Q: The target is an anti-sigma-factor antagonist from Intrasporangium, possibly one domain of it: MEDVNESGLVHVTLDERSLPHDLLLLRASTAECLTRGRGSVVVDISSLRRLSSETIAALLWTRRKCSGLGIGFTIVGARAAAAQSLSRCGMAEQLTVGGG

The starting binder is a nanobody: QVQLQESGGGLVQPGGSLRLSCAASGRSVSGYAMSWFRQAPGKEREFVAVAMPLSGQTFYADSVQGRFTVSRDDAKNTVYLQMNSLKPEDTAVYYCAIIRVFSRNPSPDYWGQGTQVTVSS

The predicted pose of the binder on its target:
């Protein structure tokens, strides 16, 4: 069974075609980490050309909640336009949490 | 292999209530988010509600917030959707789905066959 070794890692991929559900799953999965009081959250945005305001708000919320409890938060796969969008909104720091 | 069976749909008047059930077989749902979606004729499938496995937290689409309640009974491998104050706009086929929450590797989502809810005067 490929999932027998759970590490407390939450991995959520945001996809343009299912974004509203993916964002809710991100919020809900982060809450699960908060409930456990340990773990890490990885968000893969490699499929997104640009970030909606809803997505940016969700990523900010996730960072805020994770940092309060020492839960890891990493954003991976940011494409140039997405990274620029975060920078233009004053959120370049959130990219550095995802490994810079 | 996971099989999901929804039940509890039907015809109800506006303002009425229904309770949907979705029983899972083939594996325990204790590590999974259990979600409800719906699809009205001519519209895309939309998210309705989700119950998270560990915290028990629930989340809802804006259109059903305050009227619908999702809950789960992991001992029975079942998720429920209590639908109150039903409106004609709630008419749809309702699907349950399960999604793994904690994993380094993605796994497929599993979907039920759907149950019809019709709200009509």

Where do they meet?

A: Numbering sequentially along each chain, not by an antibody scheme, the site covers the target's helical stretch from His21 to Arg36, strand residues from Leu9 to Thr13, and nearby loop residues. The binder's framework and CDR2 loop lie against the helix, while CDR3 reaches both helix and strand. All structures and binding changes here are computed, not measured.

Q: With that design as the baseline, what happens to binding with asparagine in place of Ser55 and phenylalanine in place of Ser103?

A: It likely goes down. Ser55 hydrogen-bonds to target Glu32, and Ser103 pairs backbone to backbone with target Leu9. The edited design has no reliable pose, and neither edit can be blamed alone.

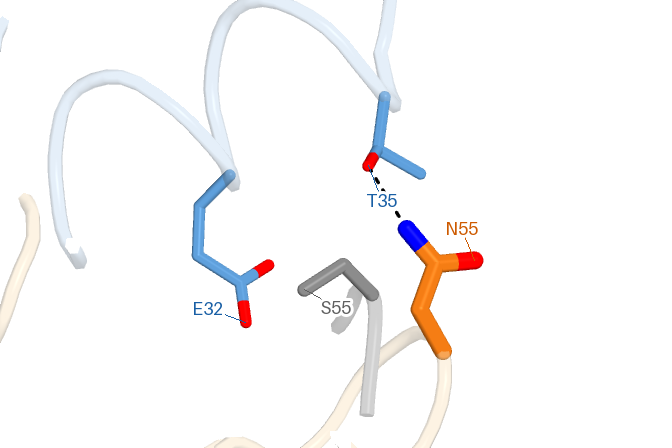
Asparagine (orange) in place of Ser55 (gray), beside target Glu32 and Thr35 (blue). The close-ups each come from a single predicted structure, whose polar contacts are dashed; the text counts only contacts that most of the models share.

Q: Do serine in place of Met52 and leucine in place of Ile99 give the target a stronger partner?

A: No, a weaker one is predicted. Met52 rests against target Ala28 and Glu32, and Ile99 against target Leu25. Shrinking one and reshaping the other may loosen the fit along the helix, though the new contacts are uncertain.

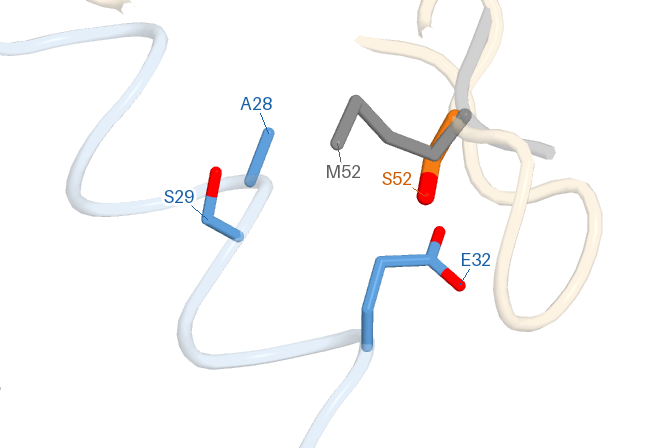
Serine in place of Met52, overlaid on the baseline pose near target Ala28, Ser29 and Glu32.

Q: Suppose the binder has lysine in place of Pro53 and alanine in place of Pro106.

A: Binding would probably weaken. Pro53 touches target Glu32, while Pro106 has no consistent contact. Removing two prolines may make the loops floppier, but no dependable pose emerges to support that.

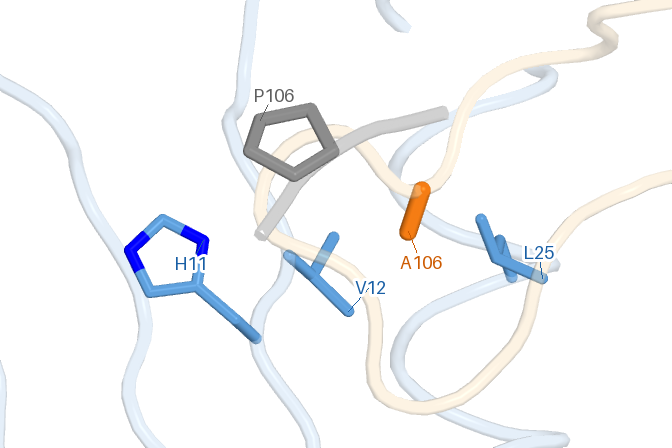
Alanine in place of Pro106, overlaid on the baseline pose near target His11, Val12 and Leu25.

Q: Is the design with lysine in place of Leu54 and histidine in place of Ser55 a stronger binder?

A: No, it is predicted to be weaker. Both original residues hydrogen-bond through their backbones to target Glu32, and Leu54 leans on target Arg36. Lysine might be repelled by that arginine, although this design cannot be placed with confidence.

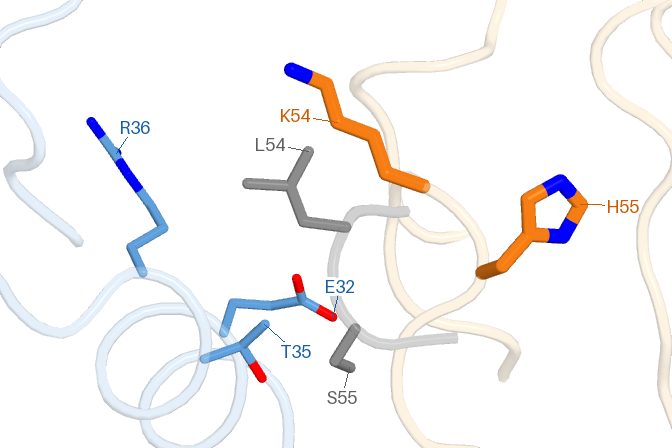
Lysine in place of Leu54 and histidine in place of Ser55, overlaid near target Glu32, Thr35 and Arg36.

Q: With histidine in place of both Ser55 and Asn105, is the effect on affinity positive, negative or null?

A: Negative, as modelled. Asn105 only grazes target Glu2, so losing the serine's bond to target Glu32 seems the likelier cause, but the edits come together and the pose is unresolved.

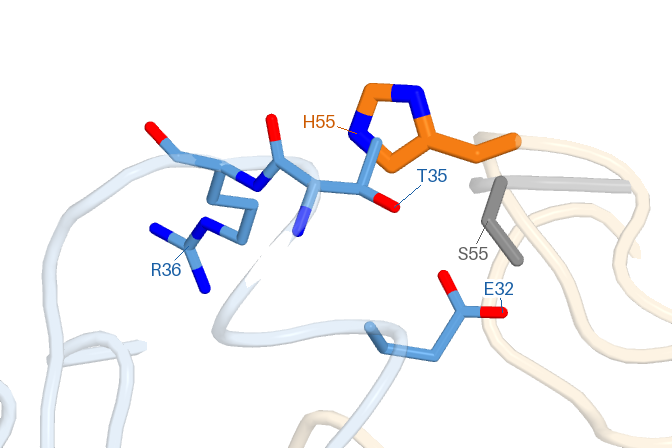
Histidine in place of Ser55, overlaid near target Glu32, Thr35 and Arg36.

Q: Claim: threonine in place of Ser55 improves on the baseline. Agree or disagree?

A: Disagree; it is expected to bind worse. Threonine keeps a hydroxyl that could bond to target Glu32, yet no clear pose results. Its extra methyl group may not fit, suggesting that shape matters here alongside chemistry.

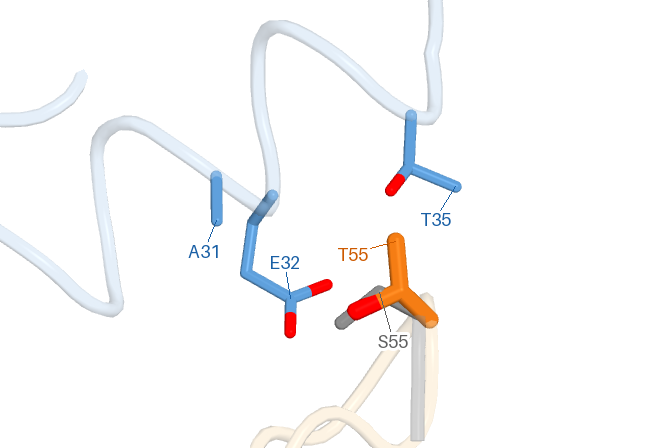
Threonine in place of Ser55, overlaid near target Ala31, Glu32 and Thr35.

Q: What happens to binding with tyrosine in place of Asp109?

A: It likely goes up a great deal. Asp109, in CDR3, has no lasting contact, whereas tyrosine hydrogen-bonds to target His21. The longer aromatic side chain presumably spans a gap that aspartate cannot. This design becomes the baseline.

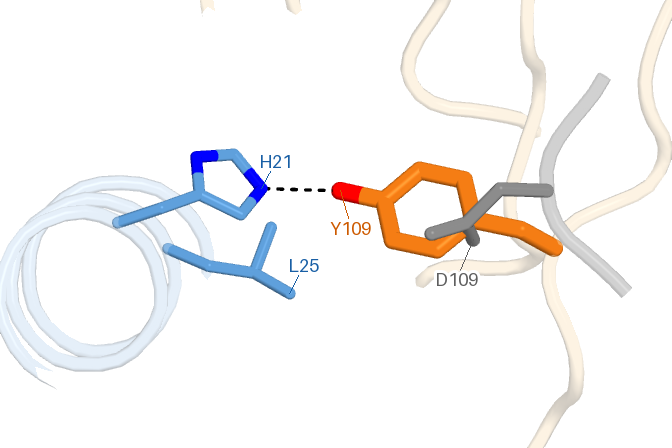
Tyrosine in place of Asp109, with target His21 and Leu25.

Q: Does the target get a stronger partner with isoleucine in place of Val50 and histidine in place of Pro106?

A: Yes, a stronger one is predicted. In the baseline Pro106 lies against target His11; histidine instead rests on target Thr13 and hydrogen-bonds to it. Val50 brushes target Leu24, and isoleucine brushes Leu25 too. The new bond to the strand may matter more, but neither edit is isolated. Both carry forward into the baseline.

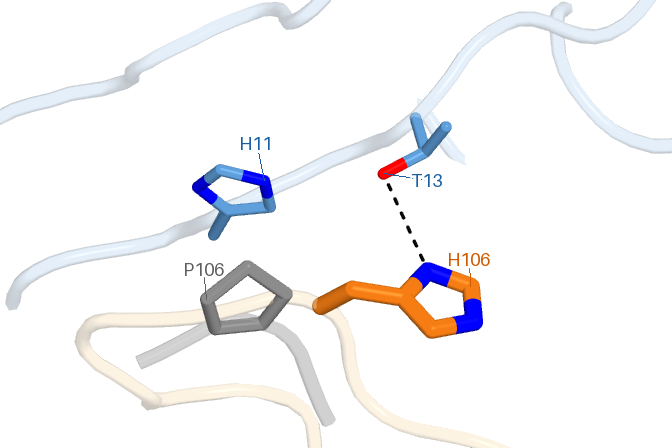
Histidine in place of Pro106, with target His11 and Thr13.

Q: Suppose valine returns in place of Ile50, with serine in place of Arg104.

A: Binding would probably weaken. Arg104 lies along target Leu9, while the short serine only skims that residue, Asn5 and His11. Valine gives up the light touch on target Leu25. Binder His106 and Tyr109 also lose packing, which a new bond from binder Arg100 to the backbone of target Asp3 apparently fails to offset.

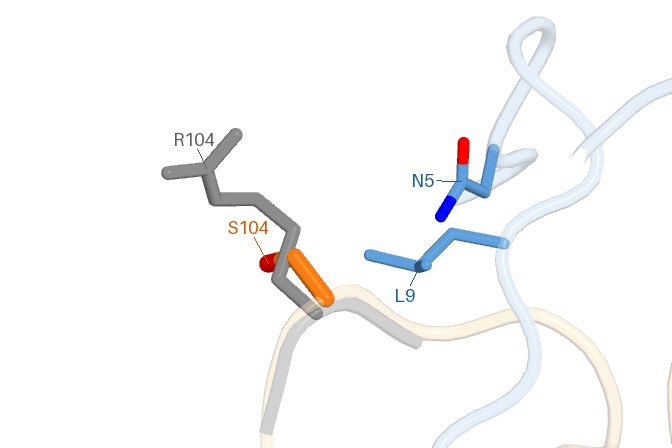
Serine in place of Arg104, with target Asn5 and Leu9.

Q: Is the binder stronger with tyrosine in place of Pro53 and glutamate in place of Ser103?

A: No, it is modelled as weaker. Tyrosine trades proline's packing against target Glu32 for a backbone hydrogen bond to it, and reaches target Met1. Glutamate keeps the backbone bond to target Leu9. These contacts do not explain the decline.

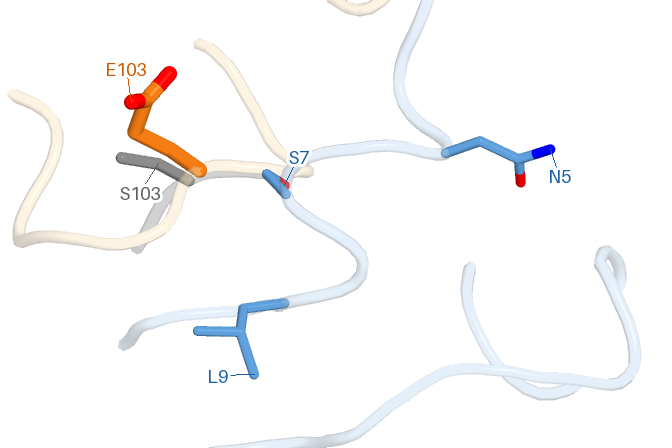
Glutamate in place of Ser103, with target Asn5, Ser7 and Leu9.

Q: What is the effect on affinity of tyrosine in place of Ile50 and asparagine in place of Ser55?

A: Negative, by prediction. Tyrosine sits more firmly against target Leu24 and Leu25, but asparagine keeps only the backbone bond of serine's two hydrogen bonds to target Glu32. Binder Tyr109 also lets go of target His21, and binder His106 loses packing against target Thr13. Those losses may outweigh the added contact.

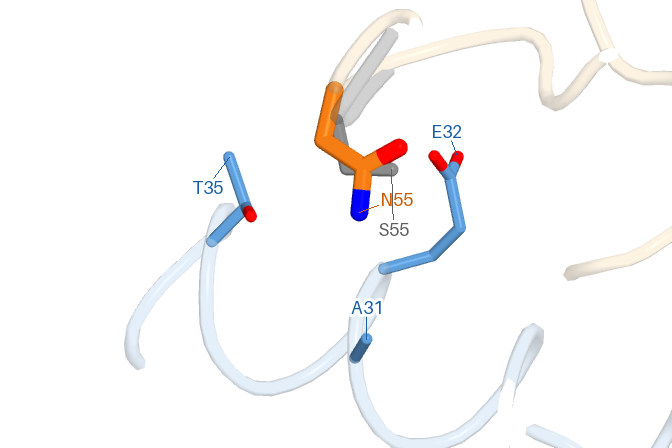
Asparagine in place of Ser55, with target Ala31, Glu32 and Thr35.

Q: Claim: valine in place of Ser103 and asparagine in place of His106 make a better binder. Agree or disagree?

A: Disagree; computed binding is worse. The hydrogen bonds to target Leu9 and Thr13 both survive, but asparagine's packing shifts from Thr13 to target His11, and binder Ser55 loses contact with target Thr35. Keeping those bonds seems not to be enough.

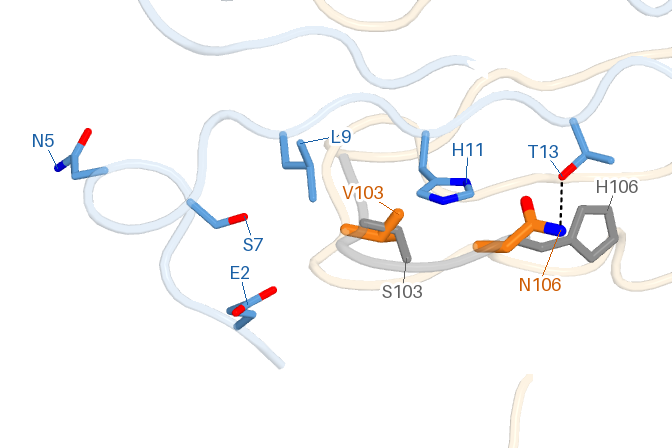
Valine in place of Ser103 and asparagine in place of His106, with target Leu9, His11 and Thr13.

Q: What happens with serine in place of Phe102?

A: Binding likely drops sharply. The ring nestles among target Asn5, Gly8, Val10, Glu32, Cys33 and Arg36, bridging loop, strand and helix. Small, polar serine presumably leaves that space empty, and the design has no trustworthy pose.

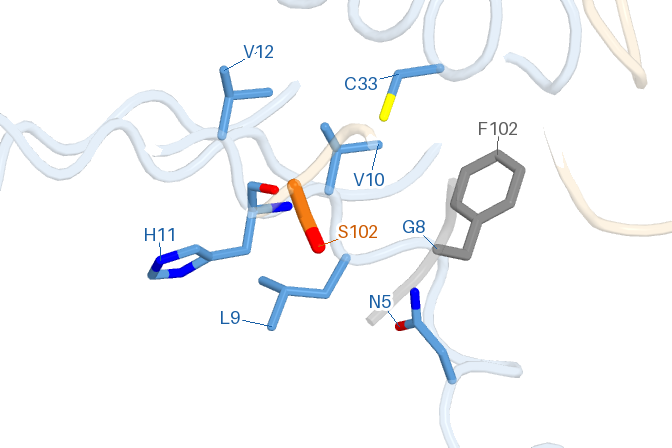
Serine in place of Phe102, overlaid on the baseline pose near target Asn5, Gly8, Val10 and Cys33.

Q: Does serine in place of Asn105 give the target a stronger partner?

A: No, an equivalent one is predicted. Either residue only grazes target His11, suggesting a peripheral position. Binder Arg104 gains contact with target Val4, while binder His106 loses packing against target Thr13. The baseline keeps Asn105.

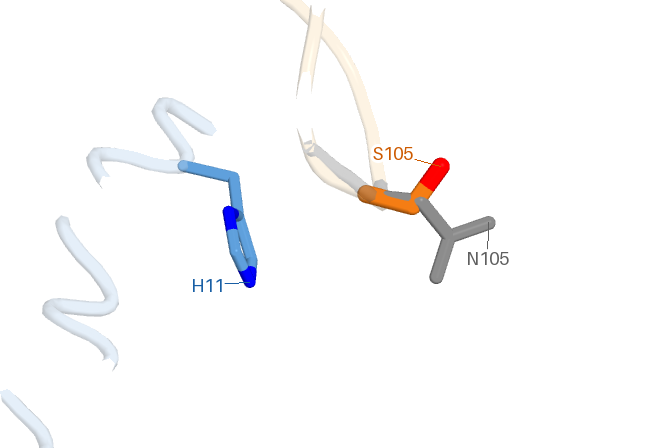
Serine in place of Asn105, with target His11.

Q: Suppose glycine is introduced in place of Pro53.

A: Binding would probably weaken greatly. Proline presses against target Glu32, which glycine hardly reaches. Binder Phe59, Val101 and His106 also lose packing against target Arg27, Glu32 and Thr13, respectively. Proline's rigid ring may hold CDR2 in shape, which would also fit the designs with lysine or tyrosine here.

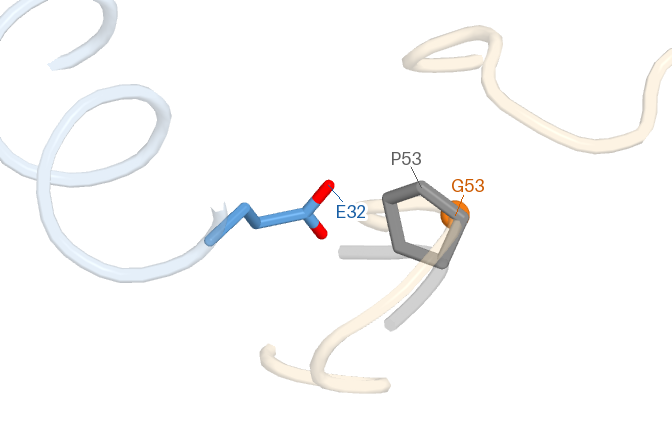
Glycine in place of Pro53, with target Glu32.

Q: Is the design with phenylalanine in place of Ser55 a stronger binder?

A: No, it is predicted to be far weaker. Phenylalanine contacts target Glu32, Thr35 and Arg36 and keeps the backbone bond, but has no hydroxyl for Glu32. Binder Met52 and Leu54 gain helix contacts while Phe59 and Val101 lose some, so the bulk may shift how the binder sits.

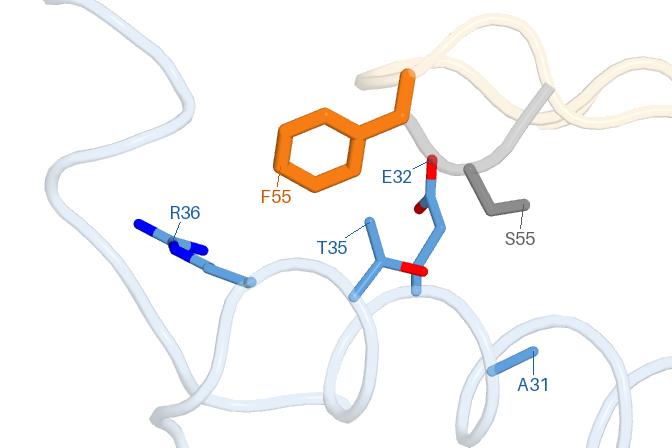
Phenylalanine in place of Ser55, with target Ala31, Glu32, Thr35 and Arg36.

Q: Is the effect of leucine in place of Phe102 positive, negative or null?

A: Strongly negative for predicted affinity. Where phenylalanine bridges strand and helix, leucine merely brushes target Leu9 and Val10, and binder Val101 comes away from target Ser29 and Glu32. Hydrophobicity alone appears insufficient without the ring's size and flat shape.

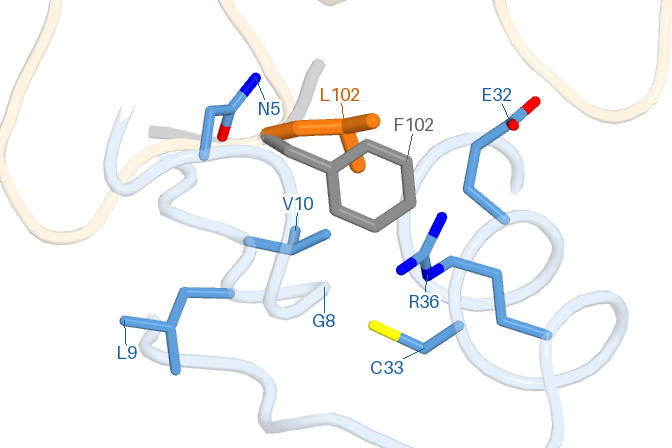
Leucine in place of Phe102, with target Leu9, Val10, Glu32, Cys33 and Arg36.

Q: Which design is best overall?

A: The one with isoleucine in place of Val50, histidine in place of Pro106 and tyrosine in place of Asp109. It has a confidently modelled interface and is predicted to bind far better than the start: QVQLQESGGGLVQPGGSLRLSCAASGRSVSGYAMSWFRQAPGKEREFVAIAMPLSGQTFYADSVQGRFTVSRDDAKNTVYLQMNSLKPEDTAVYYCAIIRVFSRNHSPYYWGQGTQVTVSS

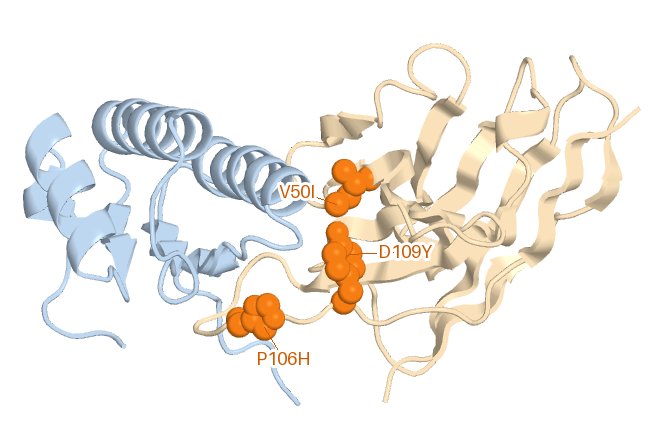
The final complex, with the target pale blue, the binder pale orange and the changed side chains as orange spheres.

Q: What does this target want from a binder?

A: The predictions favor a large aromatic ring at binder position 102, between the target's strand and helix, and a CDR2 that holds target Glu32 with rigid Pro53 and small, hydroxyl-bearing Ser55. Hydrophobic binder residues, including Phe47, Met52, Phe59 and Ile99, cover the helix, while the backbone of Ser103 pairs with the strand.

They also favor side chains that reach further polar partners: above all tyrosine at binder position 109 for target His21, and histidine at 106 for target Thr13, whose gain comes together with isoleucine at 50. Binder position 105 tolerates serine. The predictions argue against shrinking Phe102, putting flexible glycine at 53, or enlarging Ser55, even by a methyl group.